The site on this streptococcal TIR domain-containing protein posed a mixed chemical problem: a binder had to cover aromatic and aliphatic side chains while also accommodating nearby charges and the polar backbone of two loops. The starting binder was a helical miniprotein of 63 residues. All structures and binding outcomes here were computed, not measured.

Target sequence: MRLYLSKHQDRHQSLIETLDAYGIAYELVDFEQLKKEDVLEWMRLSPDCFAFLTPTCLIYKRRDNLPFSRFLDIIWDNRARSLRLPLIVDKGHVYPDVTLEDLRTFLPRELKAEKRQALKALLSV

Starting binder: MSAAERELERFAERLISFFFGRKRRGEPSARELRDLTKEFQALYPEVSREAIERIIRRVWRRQ

This is the structural model for those sequences.
Amino acid sequence: MRLYLSKHQDRHQSLIETLDAYGIAYELVDFEQLKKEDVLEWMRLSPDCFAFLTPTCLIYKRRDNLPFSRFLDIIWDNRARSLRLPLIVDKGHVYPDVTLEDLRTFLPRELKAEKRQALKALLSV
Amino acid sequence: MSAAERELERFAERLISFFFGRKRRGEPSARELRDLTKEFQALYPEVSREAIERIIRRVWRRQ
Repeated sequence: MRLYLSKHQDRHQSLIETLDAYGIAYELVDFEQLKKEDVLEWMRLSPDCFAFLTPTCLIYKRRDNLPFSRFLDIIWDNRARSLRLPLIVDKGHVYPDVTLEDLRTFLPRELKAEKRQALKALLSV
Repeated sequence: MSAAERELERFAERLISFFFGRKRRGEPSARELRDLTKEFQALYPEVSREAIERIIRRVWRRQ
């Protein structure tokens, strides 16, 4: 799992604390560490290629005769507002604009099963 | 074909479909081919430029 932060990283401390509390191993990527190649990788992993782009950025895709490389340059040059951050990449899936509520979907099934087994053991006495 | 080339072909199918749409005709222009090859080479440095170009042309014709 990788967590990509927006330029307002102080706003995402609760996401970090929740991932840590779940015991999930992840790599943190600060906004300043973002690379253009990361954006192209998100396109590769996204079913429609563009789900992680803001609506404002998507308008540029409608321009006549826009080369793909120029669209990628527009995304990159405007990355402070073109990308739906914070964003998670996990197990080949891209989750843009992640909220605390969204993090419940990342709780490992094994951890949930262990909690159920511990509860069953307690109640069987 | 290598695992990287197969993955690239799957990505190229989606990207060409969603970015260029259903209205594209014939062959990619020399500019389109060059621009796509550059960006795919950055993501797949282990794949030769010639293989990337063949994949783009194949996908473009198929759609």

The binder's first helix lay against target Arg44, the loop around Phe50, and Phe68, while its second helix met Leu40 and the stretch from Phe68 to Leu72. Each variant was built on, and compared with, the best design so far, called the template.

In the starting design, binder Arg14 hydrogen-bonded to the target backbone at Arg44 and Ser46. Phe18 lay on target Asp48 and Phe50, and Phe19 sat among Phe50, Lys61, Pro67, Phe68 and Phe71. With R14M/F18D/F19Y, the modelled complex seemed more loosely bound. The binder shifted: Met14 reached target Phe50 and Asp18 paired with Lys61, but Tyr19 found no stable partner and the salt bridge from binder Glu7 to Arg44 disappeared. The new contacts apparently did not make up for those lost.

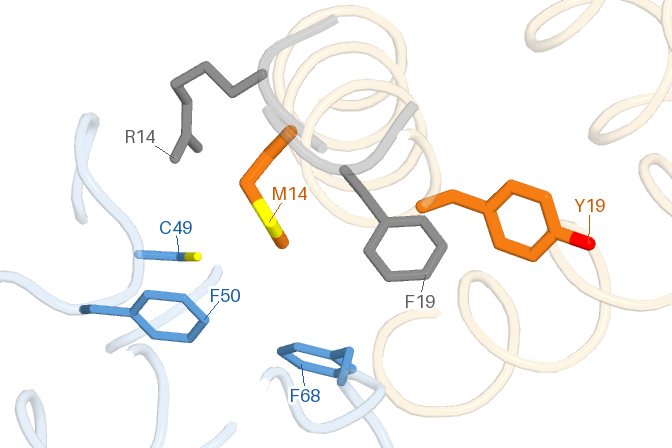
F19Y and R14M near target Cys49, Phe50 and Phe68, with the old binder overlaid on the new pose, old side chains gray, new ones orange and target residues blue. Here and below, any dashes link polar atoms that lie close in one sampled model; the text counts only contacts that most of the models share.

F18Q/F19Y/E50R changed the same two phenylalanines along with binder Glu50, which had no lasting contact with the target. The predicted affinity fell sharply. The variant could not be placed reliably on the target, and the loss could not be assigned to any one mutation.

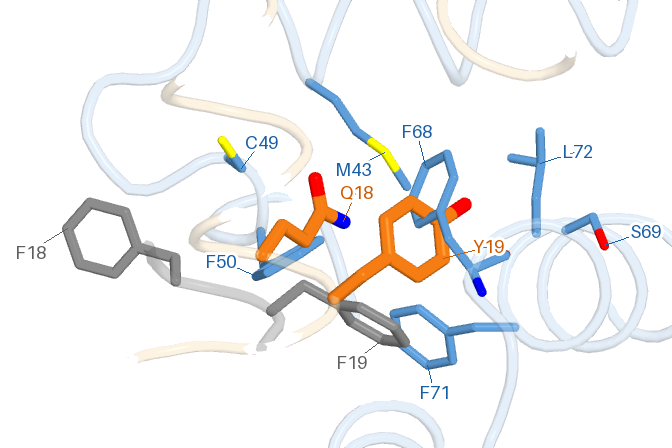
F19Y and F18Q, overlaid on the template pose, near target Cys49, Phe50, Phe68 and Phe71.

L36R/E39K altered the second helix, where Leu36 touched target Phe68 and Glu39 lay against Phe68, Ser69 and Leu72. The modelled interaction lost much of its strength against the template. No dependable binding mode emerged, plausibly because two positive charges were poorly suited to this largely nonpolar patch.

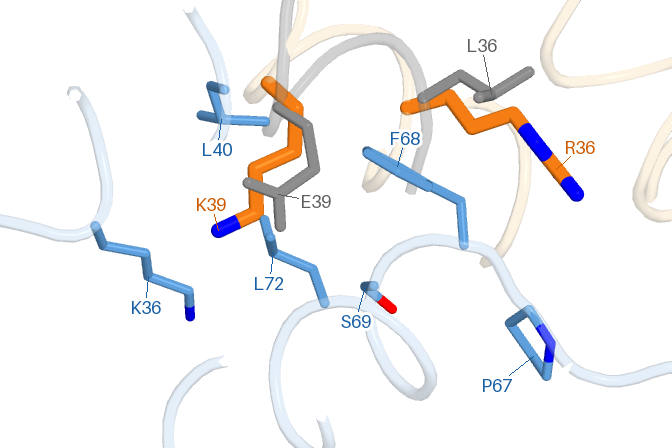
E39K and L36R with target Leu40, Phe68, Ser69 and Leu72.

F19Y was next tested alone, adding a hydroxyl to the ring nestled among target Phe50, Phe68 and Phe71. Binding dropped steeply, according to the model, and the binder's position became uncertain. A hydroxyl that gives up water needs a hydrogen-bond partner, and in this template it may have been unable to reach one.

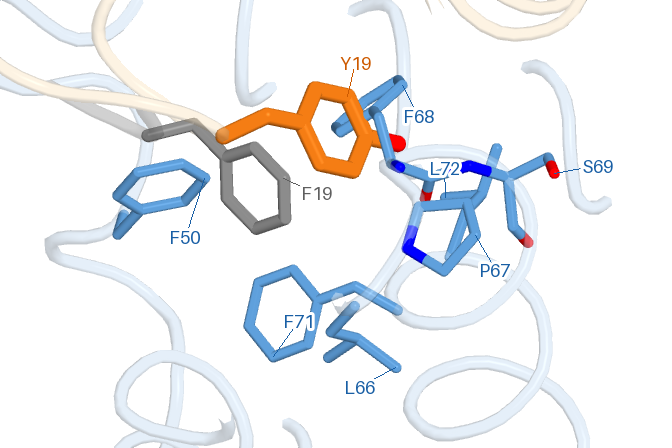
F19Y, overlaid on the template pose, among target Phe50, Leu66, Phe68 and Phe71.

F18M/F19K/R31T replaced both binder rings that contacted target Phe50, together with Arg31, which only grazed Pro67. The combination was expected to lower affinity greatly, and it yielded no trustworthy pose. Putting a charged lysine into the aromatic cluster was a likely cause, although that mutation was not isolated.

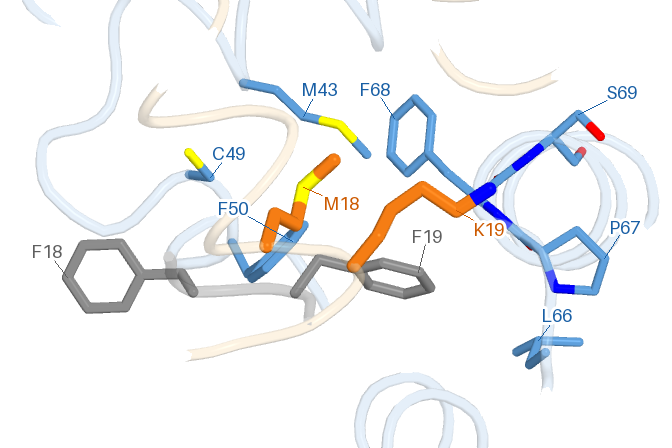
F18M and F19K, overlaid on the template pose, near target Cys49, Phe50 and Phe68.

E7M exchanged the binder glutamate that formed a salt bridge with target Arg44 for methionine. The prediction placed this variant far below the template, with no well-defined complex. Methionine has a similar reach but no charge, which suggested that an acid near Arg44 helped to position the first helix.

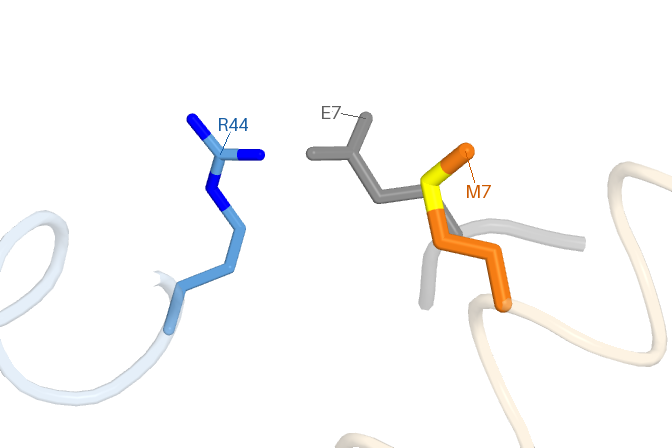
E7M beside target Arg44.

F18Q was then made alone, replacing the ring that rested on target Asp48 and Phe50 at a position whose backbone hydrogen-bonded to Lys61. The modelled complex seemed more tightly bound. Gln18 kept those contacts, touched Cys49, and added hydrogen bonds to the target backbone at Pro47 and Cys49, although binder Phe11 lost contact with Leu40. The amide probably satisfied polar loop atoms that a phenyl ring could only cover. This variant became the template.

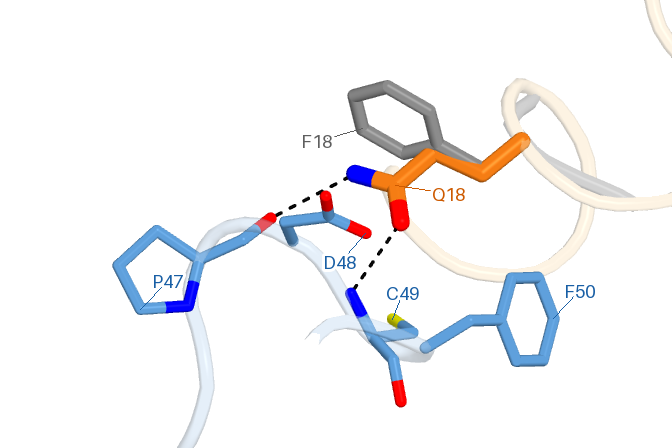
F18Q with target Pro47, Asp48, Cys49 and Phe50.

L43R changed a binder leucine that sat against target Leu40, Glu41 and Arg44. The computed affinity fell by a wide margin, and no credible pose remained. Although Glu41 offered a possible partner, arginine presumably disturbed the nonpolar contact with Leu40 and brought a like charge close to Arg44.

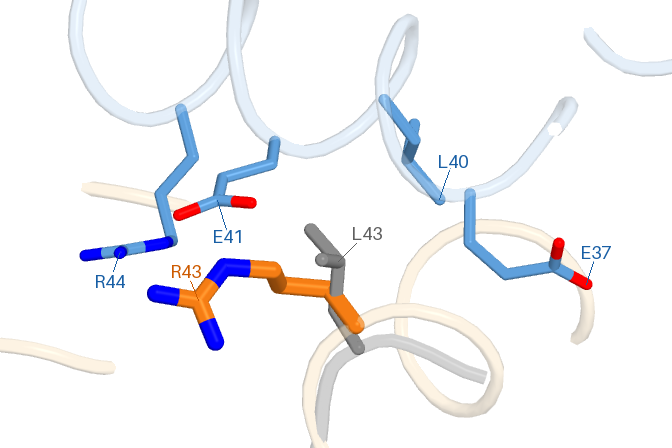
L43R, overlaid on the template pose, near target Glu37, Leu40, Glu41 and Arg44.

F19A/R31E/E39N changed Phe19, which in this template also reached target Leu66, as well as Arg31 at the edge of Pro67 and Glu39 against Phe68, Ser69 and Leu72. The predicted interaction was much weaker than the template's. Ala19 retained only Phe50, Glu31 still just brushed Pro67, and Asn39 lay on Leu40 and Phe68. Binder Gln18 also lost its backbone hydrogen bond to Lys61. Emptying the aromatic pocket was the most plausible explanation, though the three effects could not be separated.

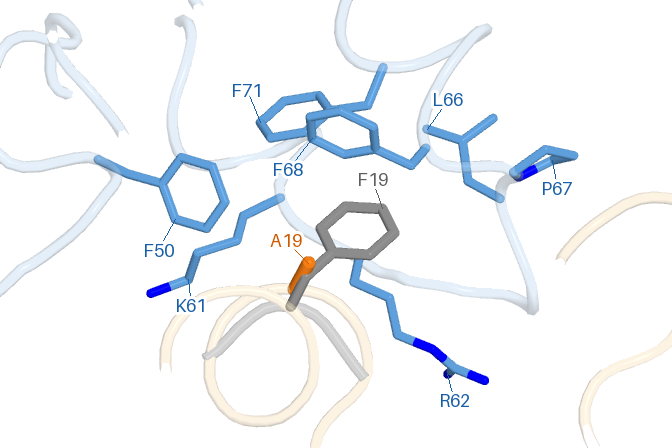
F19A with target Phe50, Lys61, Leu66, Pro67, Phe68 and Phe71.

F11Y/L36F modified Phe11, which lay across target Met43, Arg44 and Cys49, and Leu36, which touched Phe68. Binding held roughly steady in the model. Both new side chains kept the same partners, while binder Lys23 gained a hydrogen bond to the target backbone at Arg63 and Phe19 lost Leu66. Both positions seemed to tolerate a somewhat larger uncharged residue, and the template was retained.

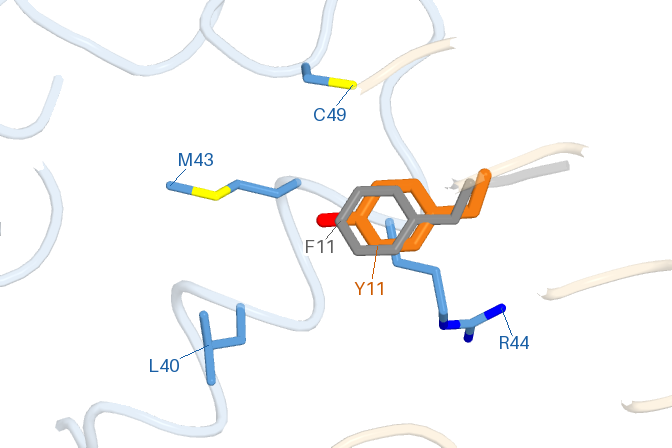
F11Y with target Leu40, Met43, Arg44 and Cys49.

R14Q/L15M/Q18Y altered the binder residues along the target's Ser46–Phe50 loop. Arg14 and Gln18 hydrogen-bonded to its backbone, and Leu15 fitted against Cys49, Phe50 and Phe68. These mutations were expected to reduce affinity severely. The model found no reliable placement, perhaps because both polar anchors to the loop were changed at once.

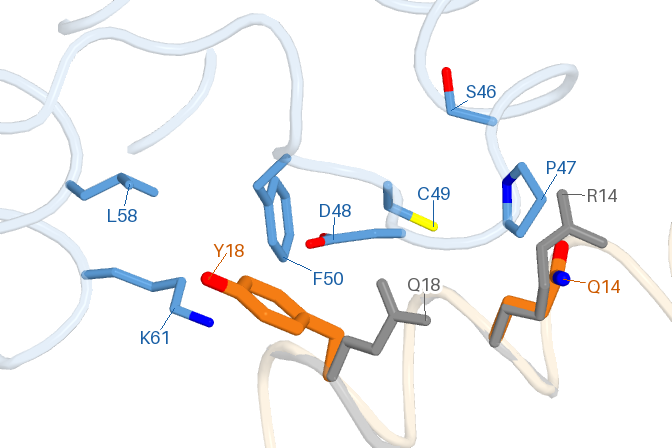
Q18Y and R14Q, overlaid on the template pose, along target Ser46 to Phe50.

Q18T shortened the side chain that hydrogen-bonded to the target backbone at Pro47 and Cys49. The variant's predicted binding ranked below the template's. Thr18 touched only Phe50, and the hydrogen bonds were gone. Polarity alone thus appeared insufficient, as a short, branched side chain probably could not span the distance to the loop.

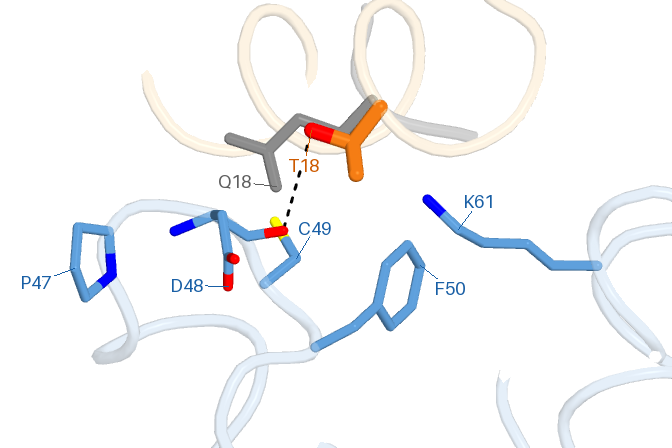
Q18T with target Pro47, Asp48, Cys49, Phe50 and Lys61.

E7D/E32D shortened two binder acids: Glu7, which in this template made only marginal contact with target Arg44, and Glu32, which had no steady partner. The complex was predicted to be more tightly bound. Asp7 formed a salt bridge with Arg44, and Asp32 grazed Pro67. Binder Phe11 regained Leu40, and Arg31 hydrogen-bonded to the target backbone at Asn65. The restored ion pair may have accounted for the gain, but neither mutation was tested alone. Both were carried into the new template.

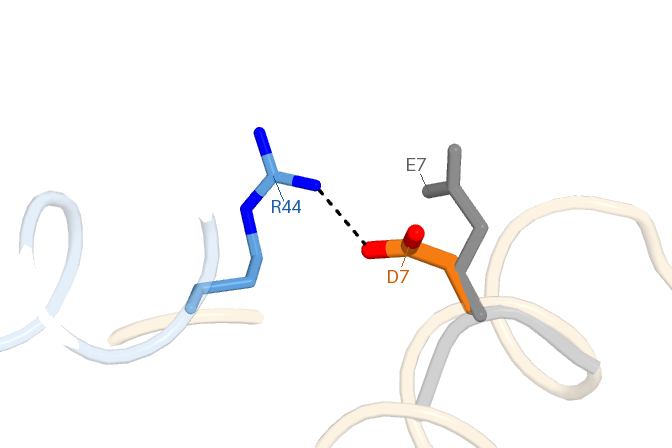
E7D beside target Arg44.

F11R/R31W replaced Phe11, which covered target Leu40, Met43, Arg44 and Cys49, and Arg31, which hydrogen-bonded to Asn65 and rested on Pro67. Predicted affinity fell steeply, leaving no convincing pose. Arg11 would have put a positive charge on a mostly nonpolar surface beside Arg44, and Trp31 may have lost the bonds to Asn65. Either could have contributed.

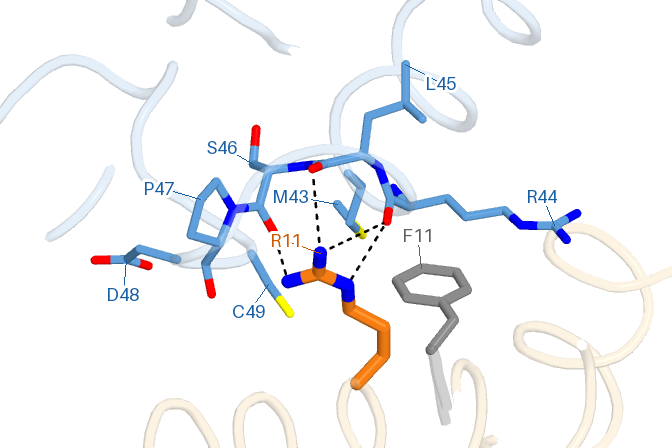
F11R with target Met43, Arg44 and the loop through Cys49.

F19Y/E39V/A42V changed Phe19 in the aromatic pocket, Glu39, which lay on target Phe68 and Leu72 and hydrogen-bonded to Ser69, and Ala42, which made no lasting contact. The modelled interaction gained strength over the template. Tyr19 stayed against Phe50, Lys61, Phe68 and Phe71 and hydrogen-bonded to the target backbone at Leu66. Val39 met Leu40 and Phe68, and Val42 reached Glu37 and Leu40. Binder Asp35 added a bond to the Ser69 backbone, whereas Phe11 lost Leu40 and Arg31 lost its bond to the Asn65 backbone.

The valines probably gave better nonpolar cover to Leu40, and the tyrosine now had a polar partner. Because F19Y alone had been strongly unfavorable in the starting design, its effect appeared to depend on the surrounding residues, and no single mutation could be credited. The variant became the template.

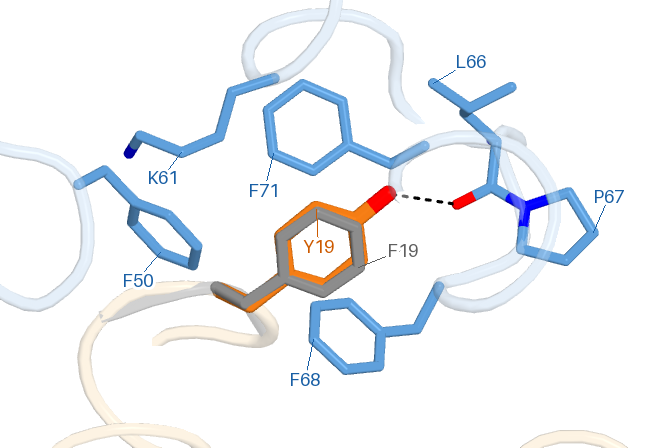
F19Y with target Phe50, Lys61, Leu66, Pro67, Phe68 and Phe71.

L15Y/R31M/V39K changed Leu15, which contacted target Cys49, Phe50 and Phe68, Arg31, which lay on Pro67 near the like-charged Arg70, and Val39, which touched Leu40 and Phe68. Computed binding dropped heavily, and the pose was unresolved. Tyr15 may have been too bulky, and Lys39 again brought a positive charge to a nonpolar patch. Any relief from removing the charge near Arg70 was evidently outweighed.

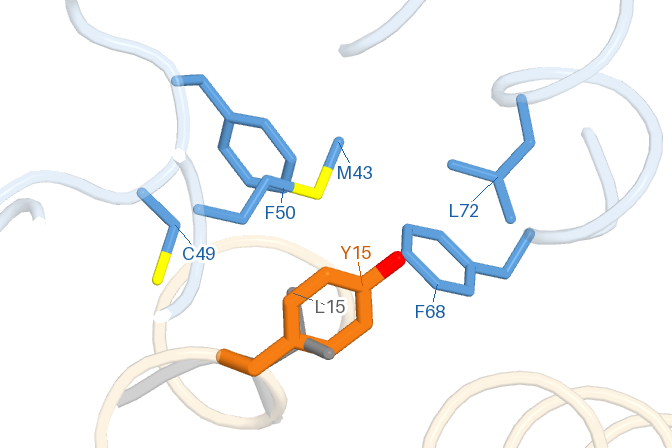
L15Y, overlaid on the template pose, near target Cys49, Phe50 and Phe68.

The best design overall carried E7D/F18Q/F19Y/E32D/E39V/A42V. Its predicted binding was far better than that of the starting design, and its interface was modelled with confidence.

Final binder: MSAAERDLERFAERLISQYFGRKRRGEPSARDLRDLTKVFQVLYPEVSREAIERIIRRVWRRQ

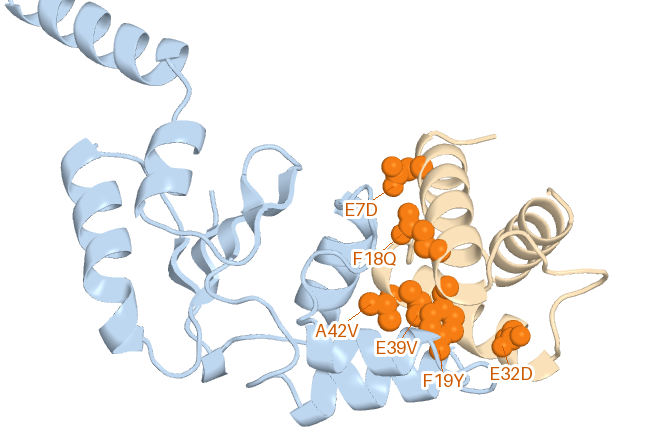
The whole final complex, with the target pale blue, the binder pale orange and the side chains that differ from the start as orange spheres.

Taken together, the predictions favored a nonpolar center bordered by well-placed polar groups. The center required an aromatic ring at binder position 19, among target Phe50, Phe68 and Phe71, with tyrosine succeeding only alongside other mutations and with a hydrogen bond to Leu66. Around it, the favored designs had an aromatic residue at binder position 11, leucine at 15 and 43, and leucine or phenylalanine at 36. The best also had valines at 39 and 42 over target Leu40.

At the border, the predictions favored an acid at binder position 7 facing target Arg44, and glutamine at 18, long enough to bond to the backbone of Pro47 and Cys49. The best design also kept Arg14 against the backbone of that region and Asp35 against target Ser69. Choices to avoid were methionine at binder position 7, threonine at 18, alanine at 19, and positive charges at 11, 19, 36, 39 or 43. Of these, only those at 7, 18 and 43 were tested as single mutations.